# Designing a minibinder against a DUF664 protein

The target is a DUF664 domain-containing protein from Actinomycetes.

Target sequence: MGVAEGDRGGFLGVGELIALARTAPEPRLVPDKRGVVHTAASNAAWCPAILARGDTLDDLWRFCVLQTLDDYASTLRWGGAQEAARVFAEEPAPTGAQQVDAALAALAEHLAERDGWEAPAWAGDPARTTTWYPDLLEMDRHEATHHGPKAFRRHGVFITHRALGRA

Starting binder sequence: LKKRDRLSPGMSEDELIEIIRRNYPEEFEYLTPENLRDVARIMKILMARGYSSMQIHFMVEGVIEEFVREALRRAA

The predicted pose of the binder on its target:
Amino acid sequence: MGVAEGDRGGFLGVGELIALARTAPEPRLVPDKRGVVHTAASNAAWCPAILARGDTLDDLWRFCVLQTLDDYASTLRWGGAQEAARVFAEEPAPTGAQQVDAALAALAEHLAERDGWEAPAWAGDPARTTTWYPDLLEMDRHEATHHGPKAFRRHGVFITHRALGRA
Amino acid sequence: LKKRDRLSPGMSEDELIEIIRRNYPEEFEYLTPENLRDVARIMKILMARGYSSMQIHFMVEGVIEEFVREALRRAA
Repeated sequence: MGVAEGDRGGFLGVGELIALARTAPEPRLVPDKRGVVHTAASNAAWCPAILARGDTLDDLWRFCVLQTLDDYASTLRWGGAQEAARVFAEEPAPTGAQQVDAALAALAEHLAERDGWEAPAWAGDPARTTTWYPDLLEMDRHEATHHGPKAFRRHGVFITHRALGRA
Repeated sequence: LKKRDRLSPGMSEDELIEIIRRNYPEEFEYLTPENLRDVARIMKILMARGYSSMQIHFMVEGVIEEFVREALRRAA
């Protein structure tokens, strides 16, 4: 089910979780010695399980692509752009959806261009291309097609700039 | 993934409690402030351990259900 089950363990029972809440020390907000843990690759690894449950591509837009953006933003705040670039260092495994694979590449390139680091080679893979309007109202399609972020349009993923804002 | 919000590292307890209110609205009215702090801390601990937002929601659903059952038993 989850990524790196051995390292993080499996799902915990209700009693164990309550015990953790009441006995464990306050978790640190700074990164631990393992470095960047929440990455494009770790989020992508969860996607096949999400699809297998019958969830949609729009769910993957939210819980894989936008989750990775949130993880990047968090890492940027505590570690700066070079540390945040590590969110995309490992190539994600195929998610089961070419649309999501393309969107992850687009996100990596978009953030690299915006924040001044070099996108990893995997983000330029021409196979990571699609035609997809994720989570988008019909009224916004024209704006997304013609005025959306350039890196996303290069990969065939059509969004508005607002889609990358934390809602 | 019905109406579940994404969780981010560094969210405050208050932000997480607001997510609980939005994502578990039927259950929220039965949760004490202590219950809410427990769930928020569970979310923080699991995020620090590398669990995804989806894994975290799956696990906390059980905790929330248990707290609701406790509240209903005490109200009887």

All structures and binding outcomes here are computed rather than measured.

## The third helix and the loop leading into it

Q: Binder Phe67, in the third helix, rests against target Ile18. Is predicted binding with F67M tighter, looser, or the same?

A: About the same. Met67 finds no steady partner on the target, and the starting design stays.

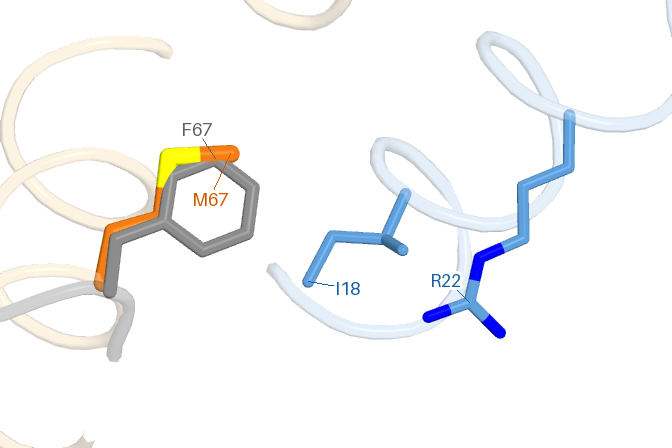
F67M near target Ile18 and Arg22, with the old side chain gray, the new one orange and target residues blue. Dashes in these pictures mark polar contacts in a single prediction; only those that persist from model to model count as bonds in the text.

Q: Binder Tyr51, in the loop before that helix, hydrogen-bonds to the backbone of target Gly10. Is Y51L a predicted gain, a loss, or neutral?

A: A large loss. The variant has no reliable placement on the target. Leucine lacks both the hydroxyl and the ring, and either may be needed to seat this loop.

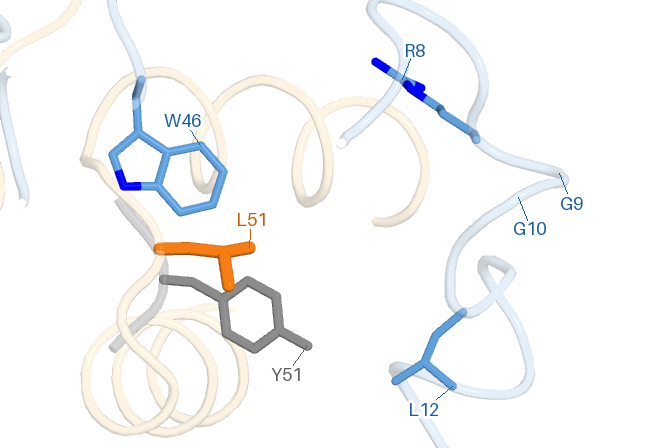
Y51L with target Gly10, Leu12 and Trp46.

Q: Binder Met54, early in the third helix, touches target Trp46 and Phe63. Does M54F send predicted binding up, down, or leave it flat?

A: Up. Phe54 lies against target Trp46, Ile50 and Arg53, and its broad, rigid ring probably fills this largely hydrophobic patch better. This becomes the best design so far.

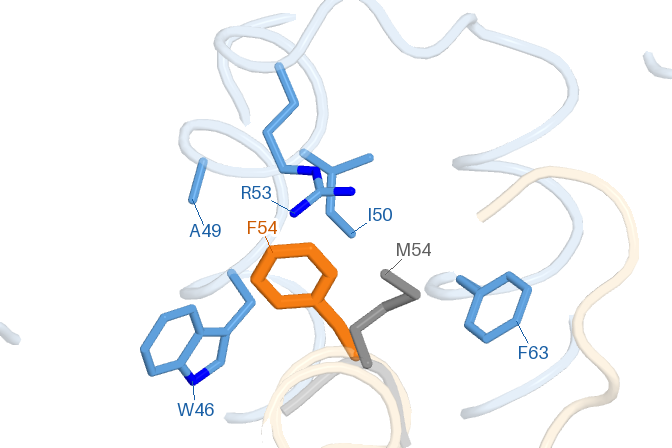
M54F among target Trp46, Ile50, Arg53 and Phe63.

## The loops and their neighbouring helices

Q: Binder Lys3, in the N-terminal loop, has no steady contact; Lys44, in the second helix, forms a salt bridge with target Glu26; and binder loop residue Ser52 grazes target Trp46. What is the predicted verdict on K3E+K44R+S52L: tighter, looser, or the same?

A: Tighter. Glu3 pairs with target Arg62, Arg44 keeps the bridge and reaches target Leu29, and Leu52 settles against target Asn43 and Trp46. Binder Gly50 and Tyr51 also engage that tryptophan, while binder Leu1 loses contacts. Charge pairing and added hydrophobic burial may both help, though no single mutation can be credited. All three are carried forward.

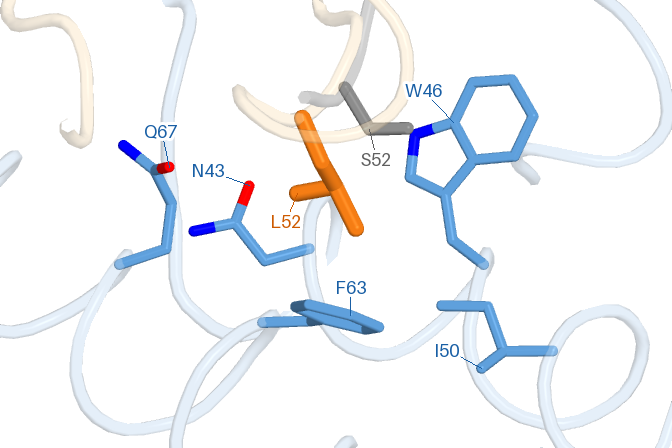
S52L with target Asn43, Trp46 and Ile50.

Q: In the binder's N-terminal loop, Arg6 lies along target Leu66 and Gln67 and forms a salt bridge with target Asp70. Binder Leu7 and Gly10 make backbone hydrogen bonds to target Gln67 and Ser74, respectively. Is R6S+L7K+G10S a gain, a loss, or neutral for modelled binding?

A: A large loss, with no dependable binding position. Removing the arginine is a plausible cause, but the other mutations could contribute.

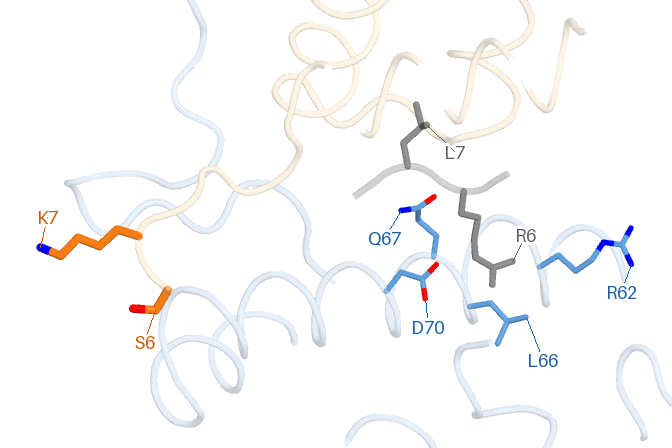
R6S+L7K laid onto the earlier design's pose, near target Leu66, Gln67 and Asp70.

Q: Binder Met59, in the third helix, nestles against target Phe11, Leu12 and Leu17. Up, down, or flat: where does M59Q take predicted binding?

A: Far down. Gln59 still touches target Phe11 and hydrogen-bonds to the target's Leu12 backbone, but gives up the packing against both leucines. The new bond probably cannot repay the cost of putting a polar amide in a greasy patch.

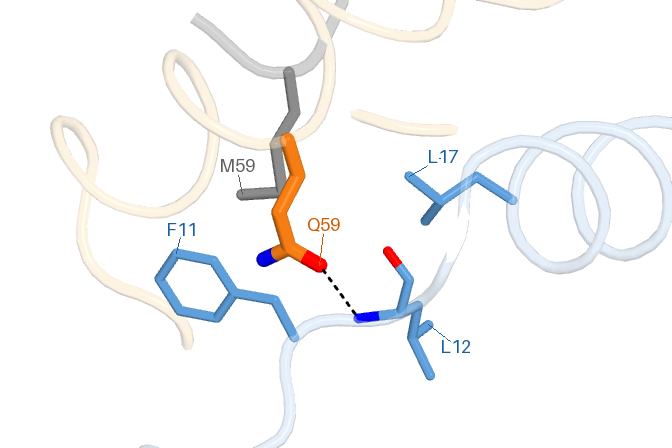
M59Q beside target Phe11, Leu12 and Leu17.

Q: Binder Ile45, in the second helix, sits against target Leu20 and Pro27. Should we expect I45M to bind tighter, looser, or the same?

A: Looser, in the prediction. Met45 keeps those partners and adds target Ala24, while binder Asp38 loses target Ala21. The compact, branched isoleucine may simply fit better than a longer, more flexible chain.

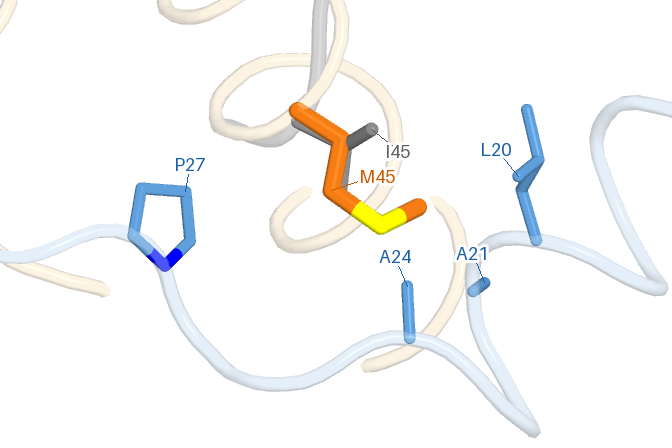
I45M with target Leu20, Ala24 and Pro27.

Q: Binder Phe67 still touches target Ile18, now in a design carrying four other mutations. On this background, is F67M a predicted gain, a loss, or neutral?

A: A loss. Met67 again has no steady contact, and binder Arg6 now sits near the like-charged target Arg166. Why the cost appears only here is uncertain, but a mutation tolerated in one design need not be tolerated in another.

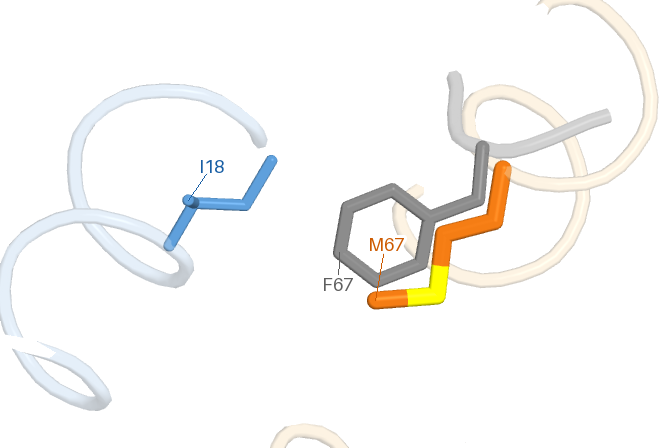
F67M beside target Ile18.

## The second helix and the N-terminal loop

Q: Binder Arg41, in the second helix, hydrogen-bonds to the backbone of target Ala21 and Ala24 and forms a salt bridge with target Glu26. Does R41F move computed binding up, down, or leave it flat?

A: Far down. Phe41 touches target Ala21, Glu26 and Pro27, but the polar links are gone and the binder shifts, losing backbone hydrogen bonds from its Gly50 and Ser53. The ring seems to be accommodated at the expense of other parts of the interface.

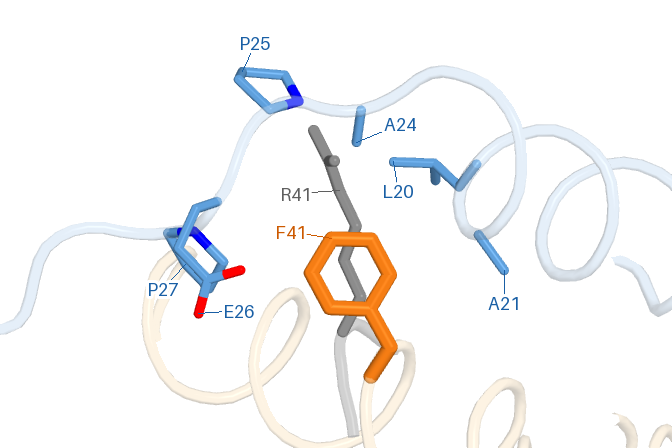
R41F with target Ala21, Ala24, Glu26 and Pro27.

Q: Take the same binder Arg41, with its hydrogen bonds and salt bridge. Is R41Y predicted to be tighter, looser, or the same?

A: About the same. Tyr41 meets target Ala21, Ala24, Arg28 and Val30, and binder Asp38 gains a salt bridge to target Arg28. Meanwhile binder Arg44 loses its bridge and binder Ile45 its packing. The new contacts may offset the lost ones in a way phenylalanine's do not. Arg41 stays in the best design so far.

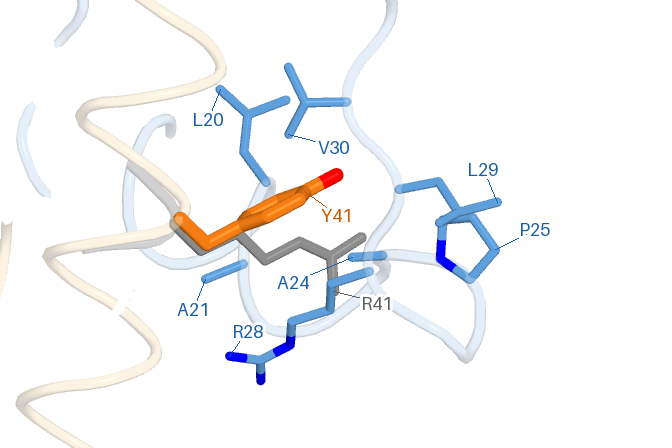
R41Y with target Ala21, Ala24, Arg28 and Val30.

Q: Binder Arg6 stretches from the N-terminal loop across target Leu66 and Gln67 to pair with target Asp70. How should R6P be labelled for predicted binding: gain, loss, or neutral?

A: A large loss. Pro6 holds no steady contact, the binder moves, and its Leu7 loses the backbone bond to target Gln67. Position 6 thus matters on its own, although proline both removes the charge and restricts the backbone, and either could be responsible.

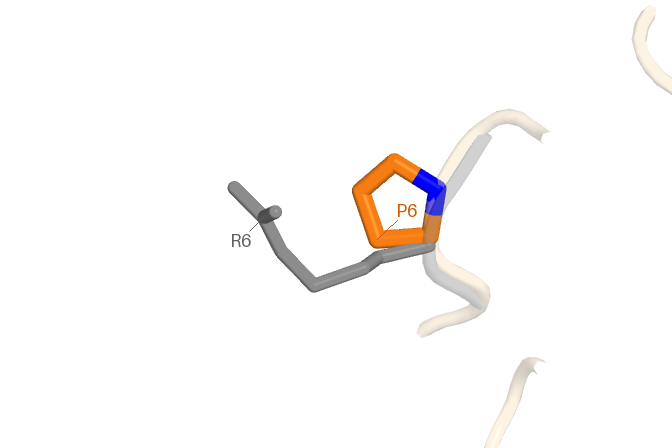
R6P, with the old binder laid onto the new pose.

Q: Return to binder Arg41, bonded to the target's Ala21 and Ala24 backbone and paired with its Glu26. With R41K, is predicted binding up, down, or flat?

A: Up. Lys41 keeps the backbone hydrogen bonds and still touches target Glu26, though without a salt bridge, and binder Ser8 gains contact with target Asp70. The bridge therefore looks dispensable, and a slim, flexible hydrogen-bond donor seems to suit this spot. R41K is carried forward.

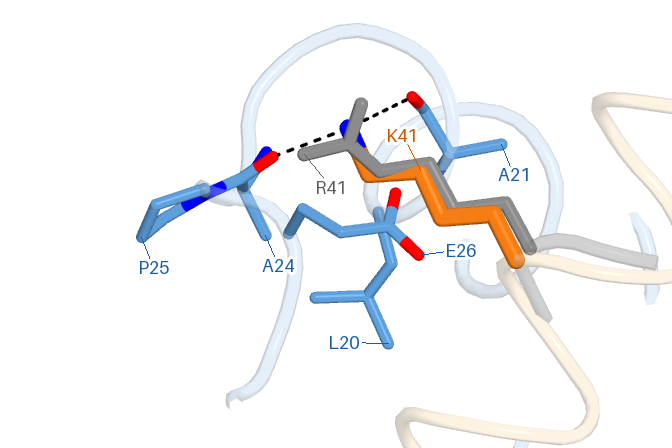
R41K with target Ala21, Ala24 and Glu26.

Q: Binder Ser8, in the N-terminal loop, now rests on target Asp70. What is the modelled verdict on S8Q: tighter, looser, or the same?

A: Much looser. Gln8 has no steady partner, the binder shifts, and its Arg6 no longer lies against target Leu66, Gln67 and Asp70. A small residue here may be what lets the loop sit close to the target.

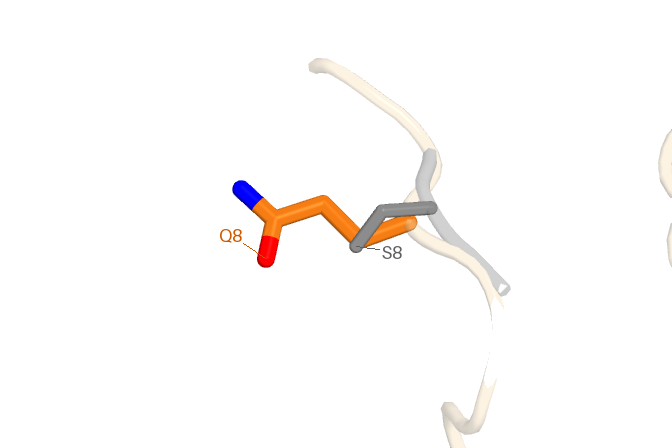
S8Q, with the old binder laid onto the new pose.

## The ends of the helices and the loops

Q: Binder Glu66, in the third helix, touches target Val14. Is E66Y a predicted gain, a loss, or neutral?

A: Roughly neutral. Tyr66 reaches target Ile18 as well as Val14, but binder Glu3, Ser8 and Pro9 lose packing contacts elsewhere. These changes may cancel, and Glu66 is kept.

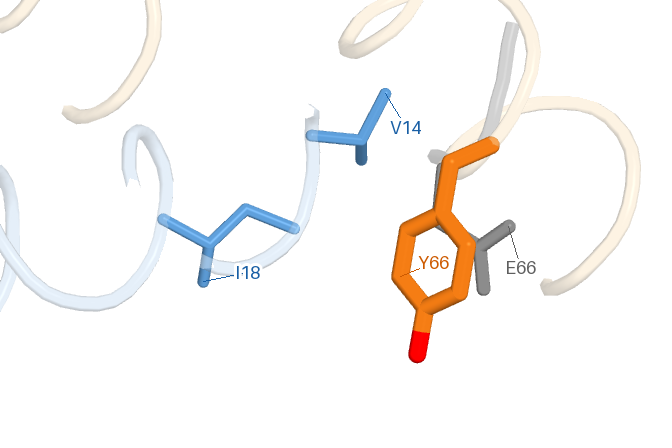
E66Y beside target Val14 and Ile18.

Q: Binder Arg6 pairs with target Asp70; binder Arg49, ending the second helix, only brushes target Leu12 and Leu20; and binder Phe54 now sits against target Ile50 and Phe63. Up, down, or flat: what does R6D+R49Y+F54L do to predicted binding?

A: Far down. The binder shifts, with Asp6 making no steady contact, Tyr49 only skimming the surface, and Leu54 retaining just target Phe63. Repulsion between the new aspartate and target Asp70 is plausible, as is poorer filling at position 54, but the effects cannot be separated.

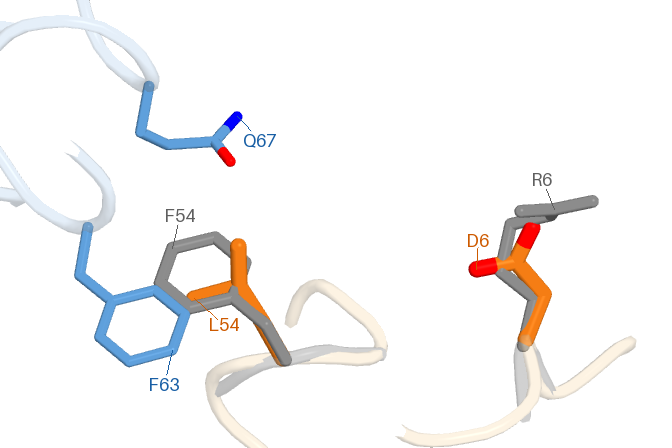
R6D+F54L near target Phe63 and Gln67, with the old binder laid onto the new pose.

Q: Now consider binder Phe54 alone, against target Ile50 and Phe63. F54M restores the starting residue: is predicted binding tighter, looser, or the same?

A: Much looser. Met54 touches only target Phe63, and binder Glu3, Arg6 and Arg44 lose some packing too. With the swap tested in both directions, the ring's reach to target Ile50 is a likely reason for its advantage.

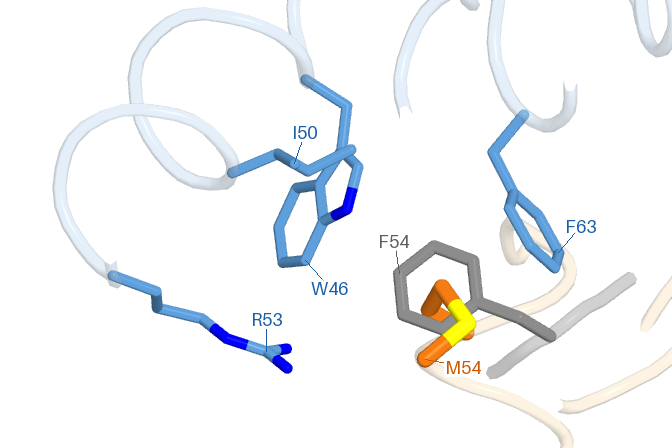
F54M among target Trp46, Ile50, Arg53 and Phe63.

Q: Binder Pro9 touches target His38 and makes a backbone hydrogen bond to target Ser74. Binder Arg49 grazes the surface, and the adjacent loop residue Gly50 makes a backbone bond to target Trp46. Is P9T+R49L+G50S a gain, a loss, or neutral for computed binding?

A: A large loss. All three new residues make only glancing contact, and binder Leu7 loses its bond to target Gln67. Proline restricts a backbone while glycine permits unusual turns, so replacing them may reshape both loops, although no one mutation can be blamed.

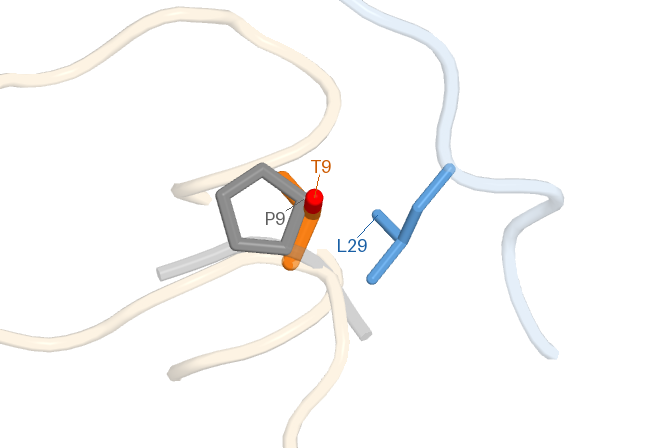
P9T near target Leu29, with the old binder laid onto the new pose.

Q: Binder Glu3 pairs with target Arg62, binder Asp5 in the same loop has no steady contact, and binder Arg49 brushes target Leu12 and Leu20. Does E3Q+D5N+R49E take predicted binding up, down, or leave it flat?

A: Far down. Gln3 merely grazes target Arg62, Asn5 skims target Phe63, and Glu49 has no steady partner. Binder Arg6, Ser8 and Pro9 also lose packing. The missing salt bridge may unsettle the loop, but three charges change together, so the cause remains open.

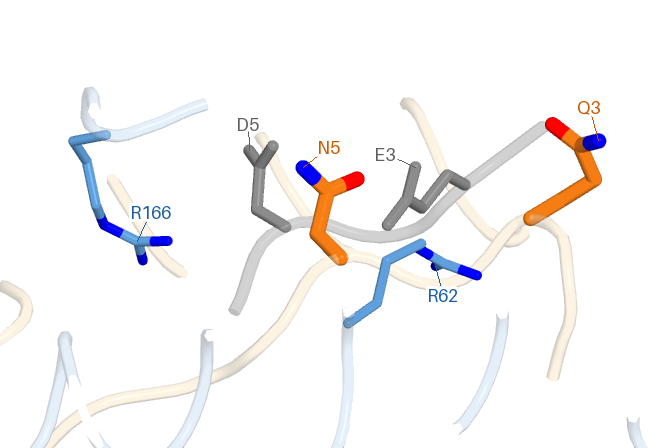
E3Q+D5N with target Arg62 and Arg166.

## The whole interface

The best design overall carries K3E+R41K+K44R+S52L+M54F. It is predicted to bind far better than the starting design, and its interface is modelled with confidence.

Final binder sequence: LKERDRLSPGMSEDELIEIIRRNYPEEFEYLTPENLRDVAKIMRILMARGYLSFQIHFMVEGVIEEFVREALRRAA

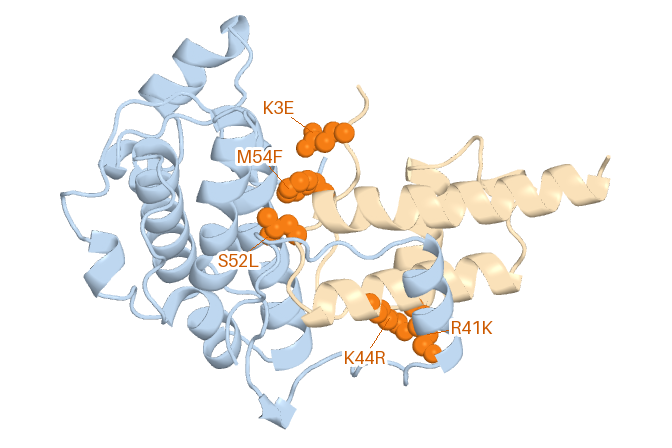
The final complex, with the target pale blue, the binder pale orange and side chains that differ from the start as orange spheres.

What does this target want from a binder? The predictions favor well-fitted hydrophobic side chains on the binder's helices: phenylalanine at 54 against target Ile50 and Phe63, methionine at 59 against target Phe11, Leu12 and Leu17, isoleucine at 45 against target Leu20 and Pro27, and phenylalanine at 67 against target Ile18. Between the helices they favor binder Tyr51, which bonds to the target's Gly10 backbone and touches its Trp46.

Among polar contacts, they favor lysine at binder position 41, donating hydrogen bonds to the target backbone at Ala21 and Ala24, and arginine at binder position 6, paired with target Asp70, with a small serine nearby at 8. Binder Glu3, Arg44 and Leu52, facing target Arg62, Glu26 and Trp46 respectively, are supported as a group.

The predictions argue against a polar amide at binder position 59, methionine at 45, 54 or 67, leucine at 51, phenylalanine at 41, proline at 6 and glutamine at 8. More tentatively, they favor leaving binder Pro9 and Gly50 alone. An added contact does not by itself improve predicted binding, so each mutation has to be weighed against what the rest of the interface gives up.